# Side-chain choices for a nanobody against a four-helix bundle protein

The target is a four-helix bundle protein from Bacteroidota, and the sequence here may be one domain of it. The site combines an extended N-terminal segment, the helix that follows it and part of a helix near the C terminus.

Target sequence: MNTERLPKEQFAELFRQRTKRLALDVIKFSKQLPKTEEAVIMKRQLLRSATSVAANYRAACRARSSAEFYAKLSIVVEEADESLFWLELLEESGTTSAVSVQALKQEFTEVLSTMAKARKSMSN

Starting nanobody (VHH): QLQLVESGGGLVQAGGSLRLSCTASGSSVFMGWFRQGPGKEREFVAYINVSTLRTYYADSVKGRFTISRDNAKNTLYLQMNSLKSEDTAVYYCAAAQSKTLVYLVWGKGTRVTVSS

In silico complex, binder last:
Amino acid sequence: MNTERLPKEQFAELFRQRTKRLALDVIKFSKQLPKTEEAVIMKRQLLRSATSVAANYRAACRARSSAEFYAKLSIVVEEADESLFWLELLEESGTTSAVSVQALKQEFTEVLSTMAKARKSMSN
Amino acid sequence: QLQLVESGGGLVQAGGSLRLSCTASGSSVFMGWFRQGPGKEREFVAYINVSTLRTYYADSVKGRFTISRDNAKNTLYLQMNSLKSEDTAVYYCAAAQSKTLVYLVWGKGTRVTVSS
Repeated sequence: MNTERLPKEQFAELFRQRTKRLALDVIKFSKQLPKTEEAVIMKRQLLRSATSVAANYRAACRARSSAEFYAKLSIVVEEADESLFWLELLEESGTTSAVSVQALKQEFTEVLSTMAKARKSMSN
Repeated sequence: QLQLVESGGGLVQAGGSLRLSCTASGSSVFMGWFRQGPGKEREFVAYINVSTLRTYYADSVKGRFTISRDNAKNTLYLQMNSLKSEDTAVYYCAAAQSKTLVYLVWGKGTRVTVSS
């Protein structure tokens, strides 16, 4: 049995699908939210940041320079962190339950840490 | 040492179904399937987070393939429906022992042939 480093392109394909699935899960989750003014505002912000994670990672995979890749990864990190913030706010405001957001928060945390590590490895 | 043993490959007609299995000898964070068709590079098919059971699919197989896991048997499955000739490949079970997905352990593969 072989343990192999996953080639960059195969890793990127896995991660594009992971971030895309996360965006779709947020869209599905957002349909459950109440229509109060504060819920609508938080929903819009969450949808923007969550879909931006997937879109910017996809864009990063098309970067033509290390600097462009670094910049796009920085946006992914920021948007993942912002998505966590909106999920926390939805939970702590009582707009949704902790159970409803737990899996999403875990996934954004893993995306954030993975992309922060990838960006850090470029700075050495 | 984590070991992966695939089974369930074979010959099947287009439009048919087939179920692949992969038994693991140890723990992992993610498990998944890759495939390599004739004259092609190995490509991603599907993977699953072992603890949350969240699933991920390549665009080419969405809606036709279902990845699942039986945690009690430490066994990964790939249900392949509506098979097409372009699904012909050696299918490899793979596992990651870290959440970063950088290093994978590979099985030896099982051959799937889809005939018209």

All structures and binding effects here are computed, with none measured experimentally. Numbering runs sequentially along each chain and follows no antibody scheme. Target residues are marked as such, and all others belong to the nanobody. Each variant is made from and compared with the working design, meaning the best one so far.

## The contacts around target L14

Y47R changes a residue at the base of CDR2, where the tyrosine rests against target L14 and hydrogen-bonds to its backbone. The predicted effect is strongly negative, and no reliable bound pose emerges. Arginine probably fails to replace the ring's packing while putting a charge beside a hydrophobic side chain.

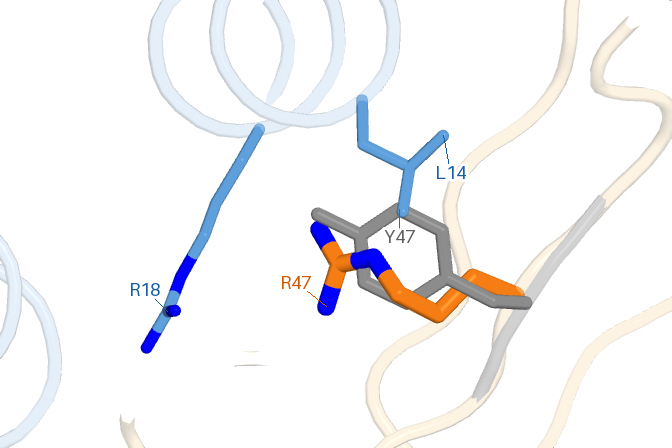
Y47R laid onto the earlier pose, with the old side chain gray, the new one orange and target L14 and R18 blue. In every panel, a dashed line is a polar contact in that particular model; the text goes by what most predictions agree on, which may be fewer bonds.

Y47H/V105S puts a smaller ring at the same position and replaces a CDR3 valine that touches target T3. Here too the predicted effect is large and negative, with no dependable pose. Histidine may be too short and polar to stand in for tyrosine, though the serine could share the blame.

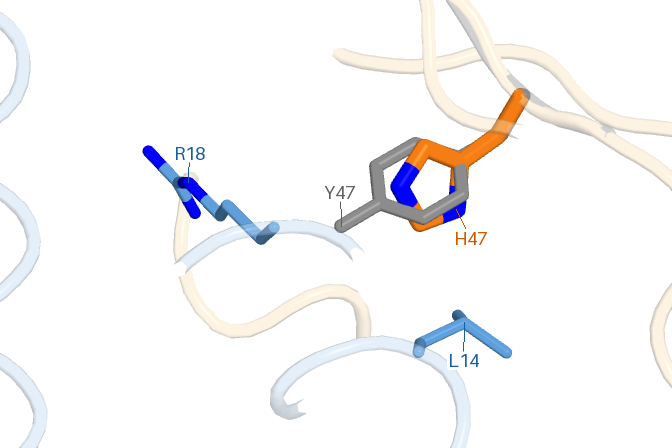
Y47H overlaid on the earlier pose beside target L14 and R18.

L104W sits where CDR3 pairs with the target's N-terminal strand. The leucine makes a main-chain hydrogen bond with target E4 and leans on target L6. The predicted effect is strongly positive, and W104 enters the working design. Tryptophan keeps both contacts and also reaches target L14, while nearby W106 gains a hydrogen bond to target E4 and contact with target L6. The broad indole likely fills hydrophobic space between strand and helix that leucine leaves open.

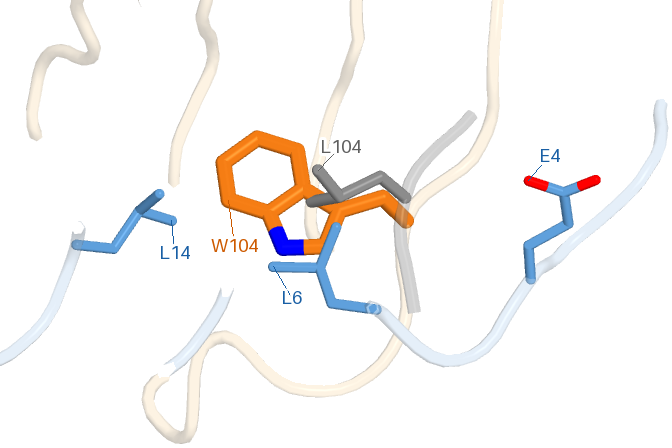
L104W with target E4, L6 and L14.

## The charged helical face and the CDR3 contacts beside it

N49R lengthens a CDR2 residue that only grazes target E110. Its predicted effect is positive, so it is carried forward. The arginine forms salt bridges with target E107 and E110. It also approaches target R18, but pairing with the acidic patch apparently outweighs that repulsion.

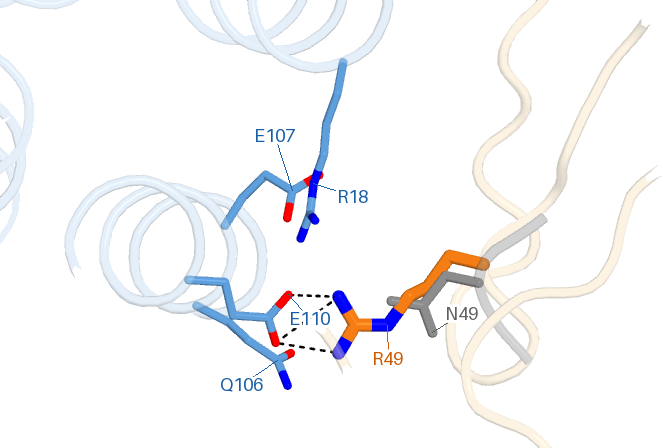
N49R among target R18, Q106, E107 and E110.

F30L/Y56R removes two aromatic rings. F30, in CDR1, brushes target R18, while Y56 lies against target R18 and R21 and hydrogen-bonds to target E107. The result is a strongly negative predicted effect, without a trustworthy pose. A new positive charge between target arginines is a plausible cause, although the pair does not isolate it.

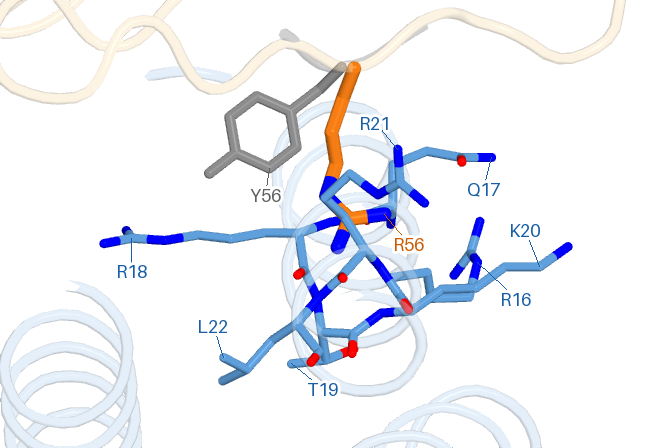
Y56R placed on the earlier pose, near target Q17, R18, K20 and R21.

Y56L/V102W replaces the same tyrosine along with V102, which touches target R5 and F11 and bonds to the backbone of target L6. The predicted effect is neutral, and neither mutation is kept. L56 loses the hydrogen bond but lies along target Q17, R18 and R21, and W102 adds target K8 to the valine's contacts. Elsewhere R49 and L101 gain contacts while framework residues F34 and F44 lose some, so the changes may cancel.

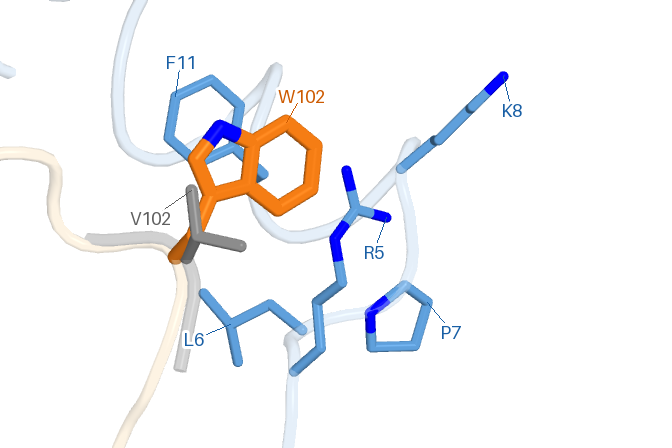
V102W beside target R5, L6, K8 and F11.

F30W/W104Q enlarges the ring that skims target R18 and puts an amide in place of the indole covering target L6 and L14. The predicted effect is sharply negative, and the complex cannot be modelled with confidence. Glutamine would be a poor partner for those leucines, which makes it the likelier cause.

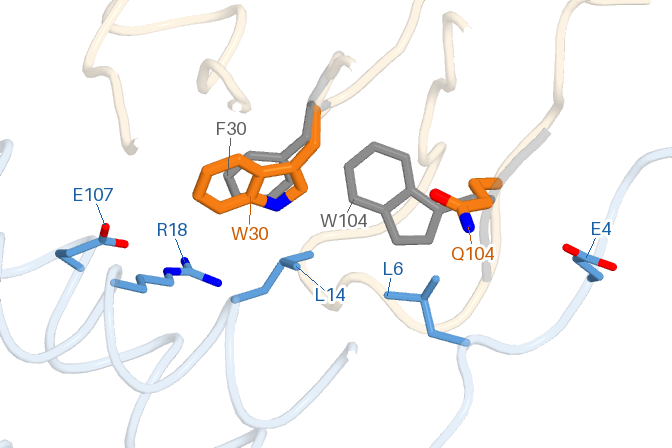
W104Q and F30W laid onto the earlier pose, with target E4, L6, L14, R18 and E107.

L101V/W104M shrinks two CDR3 side chains while keeping them hydrophobic. L101 contacts target F11 and L14, next to where W104 covers target L6 and L14. A large negative effect is predicted, again with no reliable pose. This suggests that the patch needs size and shape as well as hydrophobicity, but either mutation could be responsible.

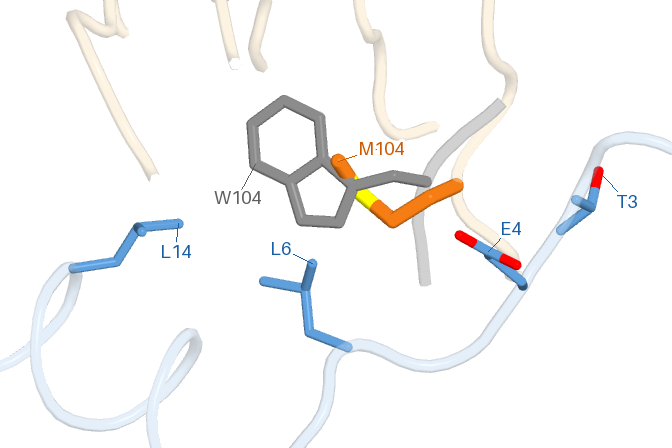
W104M overlaid on the earlier pose near target T3, E4, L6 and L14.

R54N/K99R alters two basic residues. R54 forms a salt bridge with target D25 while lying against the like-charged target R21. K99 pairs with target E110 and hydrogen-bonds through its backbone to target R18. The prediction is essentially unchanged, and the working design stays as it is. R99 reproduces the lysine's contacts, while N54 and the backbone of T55 hydrogen-bond to target R21. Those bonds and the reduced repulsion may offset the lost salt bridge.

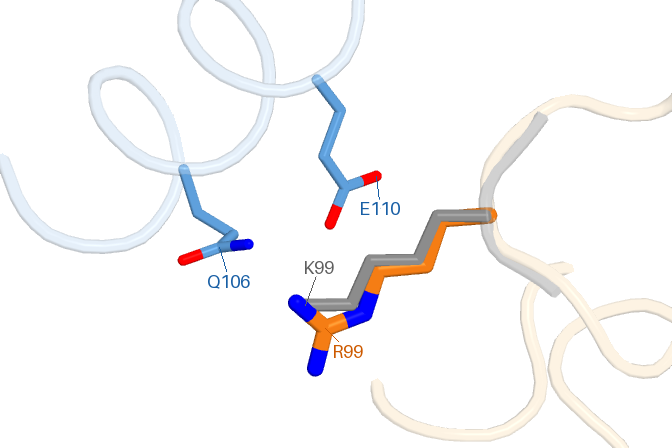
K99R next to target Q106 and E110.

F30Y/Y56Q adds a hydroxyl to the ring near target R18 and removes the tyrosine that spans target R18, R21 and E107. The predicted effect is strongly negative. Y30 hydrogen-bonds to target R18 and E110, and Q56 to the backbone of target Q17. However, F34 loses contact with target L14, Y47 loses its bond to that residue's backbone, and F44 leaves target E13. The new polar contacts seem to be poor compensation for a less well seated framework.

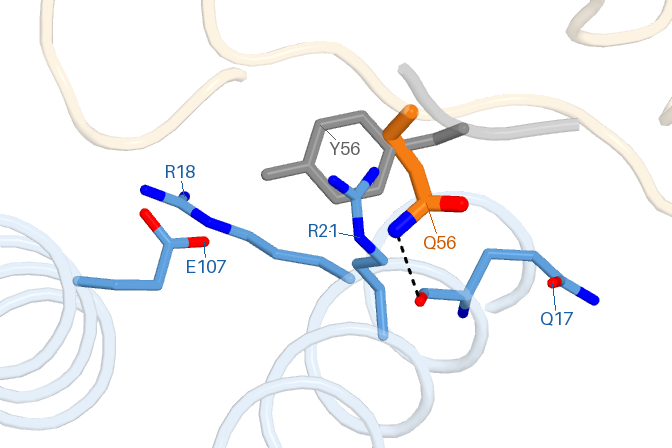
Y56Q with target Q17, R18, R21 and E107.

## The loops facing target F11 and R18

T100D/V102M changes a threonine in marginal contact with target F11 and T114, plus the valine lying against target R5 and F11. The predicted effect is positive, and both mutations join the working design. D100 settles against target T114, and M102 keeps target F11 and the main-chain bond to target L6. The contacts do not readily explain the gain, since K99 loses its salt bridge and Y103 and W106 lose hydrogen bonds to target R5 and N2, respectively.

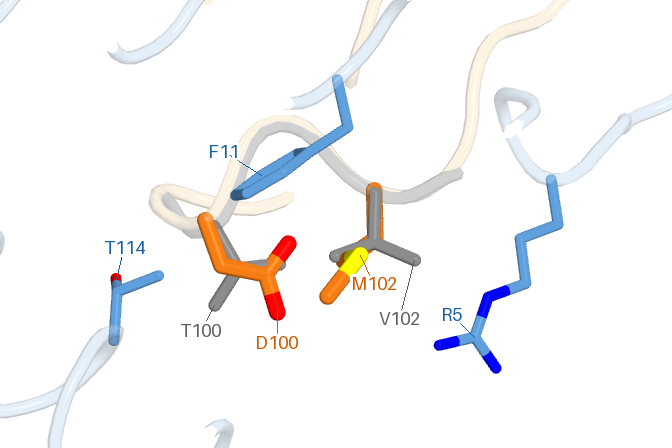
V102M and T100D with target R5, F11 and T114.

F30Y on its own modifies the ring at the fringe of target R18. With a neutral predicted effect, it is not retained. Y30 hydrogen-bonds to target R18 and Y103 regains its bond to target R5, but such bonds may do little more than replace those to water. This tolerance points to Y56Q as the likelier problem in F30Y/Y56Q, although the background has since changed.

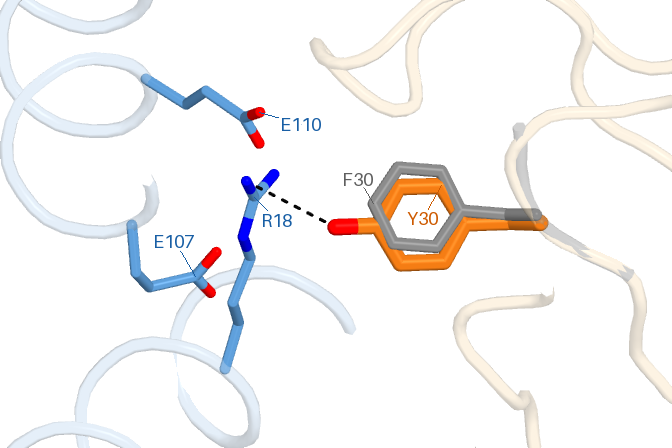
F30Y near target R18, E107 and E110.

L101R replaces the leucine nestled against target F11 and L14. Its predicted effect is strongly negative, leaving no credible pose. As a single mutation, it shows that this position matters in its own right, probably because a long, charged side chain is costly to bury against nonpolar residues.

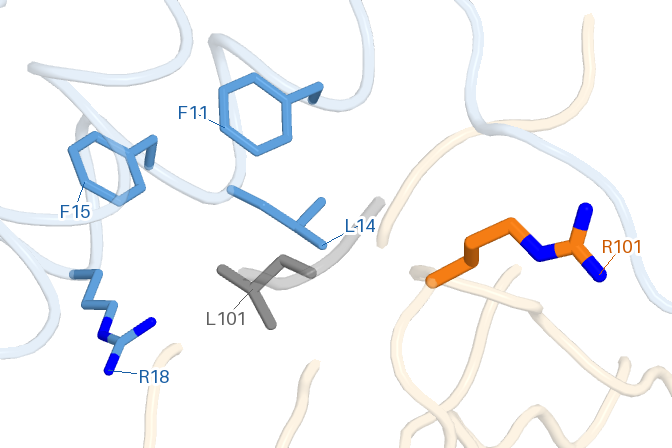
L101R placed on the earlier pose among target F11, L14, F15 and R18.

F30M/L101D brings the opposite charge to that spot and swaps the ring bordering target R18 for a flexible chain. The predicted effect is again heavily negative, and the binding geometry is uncertain. F30M may contribute, but taken with L101R, the simplest reading is that this patch disfavors charge of either sign.

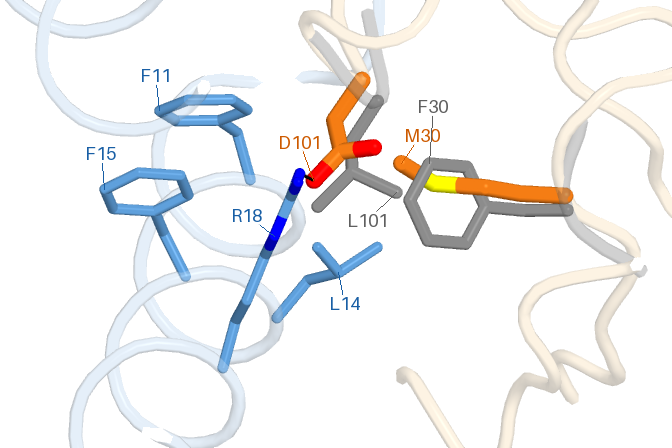
L101D and F30M with target F11, L14, F15 and R18.

F30Y/K99E combines the hydroxyl near target R18 with a charge reversal at K99, whose side chain lies along target E110 and whose backbone bonds to target R18. Little changes in the prediction, and the pair is set aside. Y30 again hydrogen-bonds to target R18, and E99 keeps both of the lysine's contacts. Charge may matter little here because the salt bridge is already absent and the backbone bond needs no particular side chain.

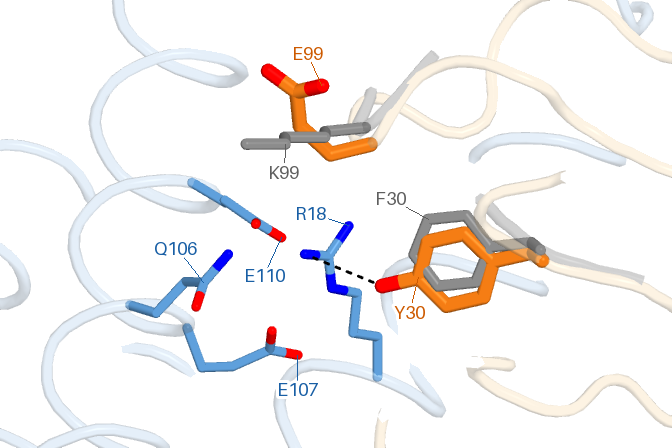
K99E and F30Y beside target R18, Q106, E107 and E110.

M102V restores the starting residue where methionine touches target F11 and pairs with the backbone of target L6. The predicted effect is neutral, so M102 stays. Valine keeps those contacts and recovers target R5, to which Y103 also hydrogen-bonds again. Since the methionine can go without clear cost, T100D probably accounts for more of their joint gain.

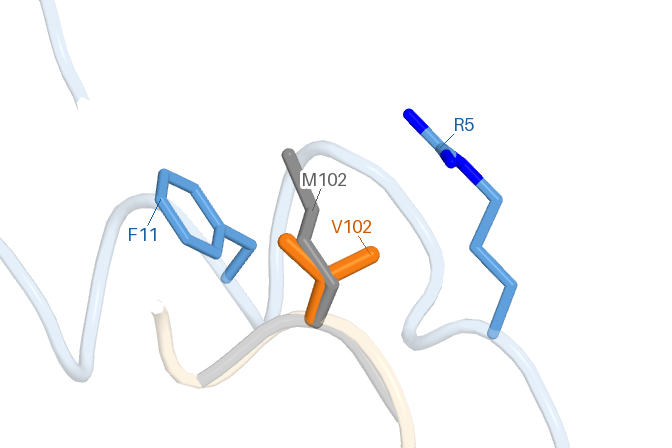
M102V with target R5 and F11.

## The rim of the helical face

R54T/K99Y removes the arginine between target R21 and D25 and puts a ring in place of the lysine alongside target E110. A positive effect is predicted, and both are carried forward. T54 still touches target R21, giving up the salt bridge along with the like-charge contact. Y99 retains the lysine's contacts and extends to target S113. Reduced repulsion and broader packing could each help, but R54N/K99R also removes that repulsion with no net gain, so it may not be enough alone.

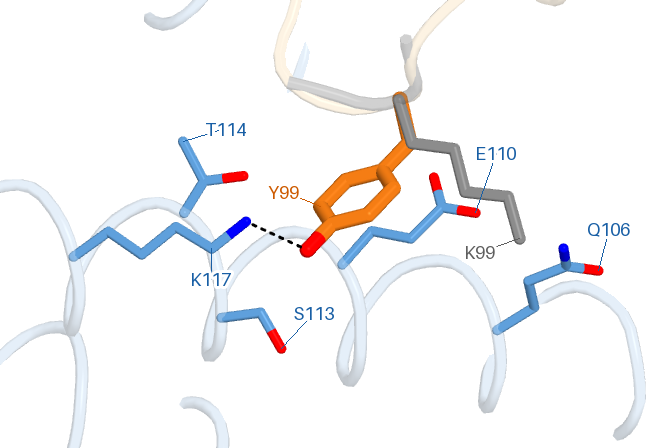
K99Y near target Q106, E110, S113, T114 and K117.

F30W enlarges the phenylalanine, which now rests against target R18. The predicted effect is negligible, and F30 remains. Tryptophan touches the same arginine and finds no new partner. Its tolerance here supports W104Q as the main liability in F30W/W104Q.

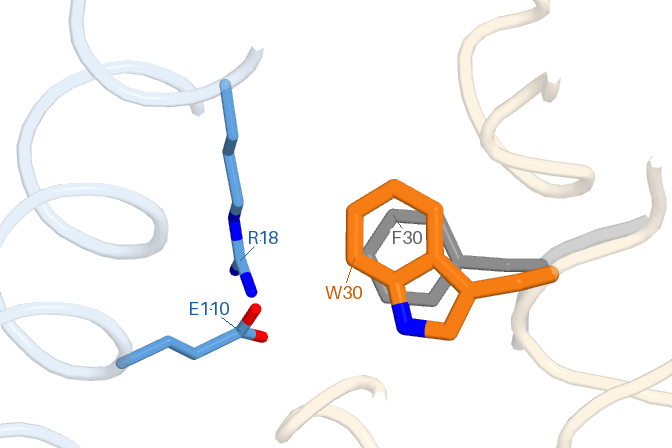
F30W beside target R18 and E110.

Y99P removes the aromatic ring that contacts target E110 and S113. The predicted effect comes out neutral, and Y99 is kept. Proline loses target S113 but preserves the contact with target E110 and the backbone bond to target R18, which its carbonyl can still accept. The tyrosine's extra reach therefore seems dispensable, and is a doubtful explanation for the gain from R54T/K99Y.

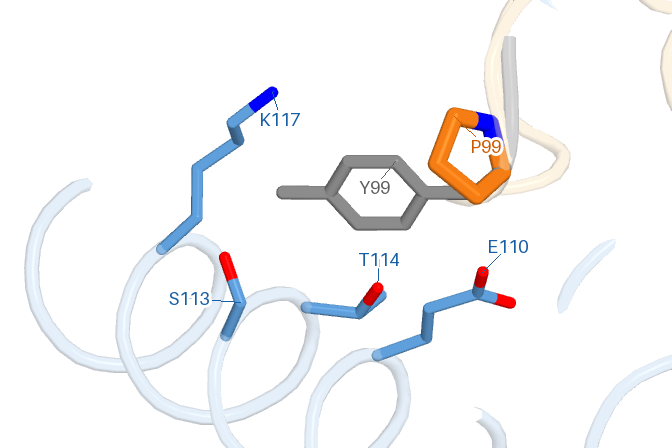
Y99P with target E110, S113, T114 and K117.

## The interface as a whole

The best design overall carries N49R/R54T/K99Y/T100D/V102M/L104W. Relative to the start, the predicted effect is strongly positive, and the interface is modelled with confidence.

Final sequence: QLQLVESGGGLVQAGGSLRLSCTASGSSVFMGWFRQGPGKEREFVAYIRVSTLTTYYADSVKGRFTISRDNAKNTLYLQMNSLKSEDTAVYYCAAAQSYDLMYWVWGKGTRVTVSS

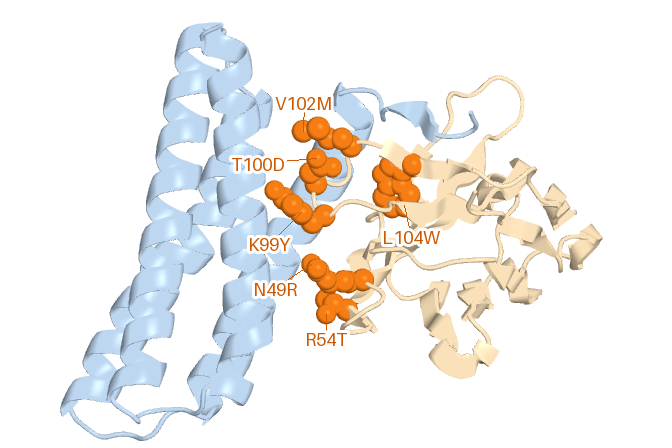
The final complex, with the target pale blue, the nanobody pale orange and side chains that differ from the start as orange spheres.

Above all, the predictions favor close hydrophobic coverage of target L6, F11 and L14. That means tryptophan at nanobody position 104, leucine at 101 and tyrosine at 47, with F34 and F44 alongside and the backbone at 102 and 104 paired with the target's N-terminal segment. On the helical face, they favor arginine at 49 to reach target E107 and E110, and a side chain at 56 with enough nonpolar surface to lie along target R18 and R21, such as tyrosine or possibly leucine.

Aspartate at 100 and threonine at 54 belong to favorable pairs, though neither is tested alone. Positions 30, 99 and 102 are more forgiving: 30 accepts different aromatic rings, 99 takes very different side chains while its backbone bond persists, and 102 accepts valine or methionine.

The predictions argue against charge at 101 and arginine at 47. On the less direct evidence of paired mutations, they also disfavor histidine at 47, arginine or glutamine at 56, and smaller side chains at 101 and 104. Extra hydrogen bonds at the rim bring little predicted benefit and do not appear to make up for looser packing around target L14.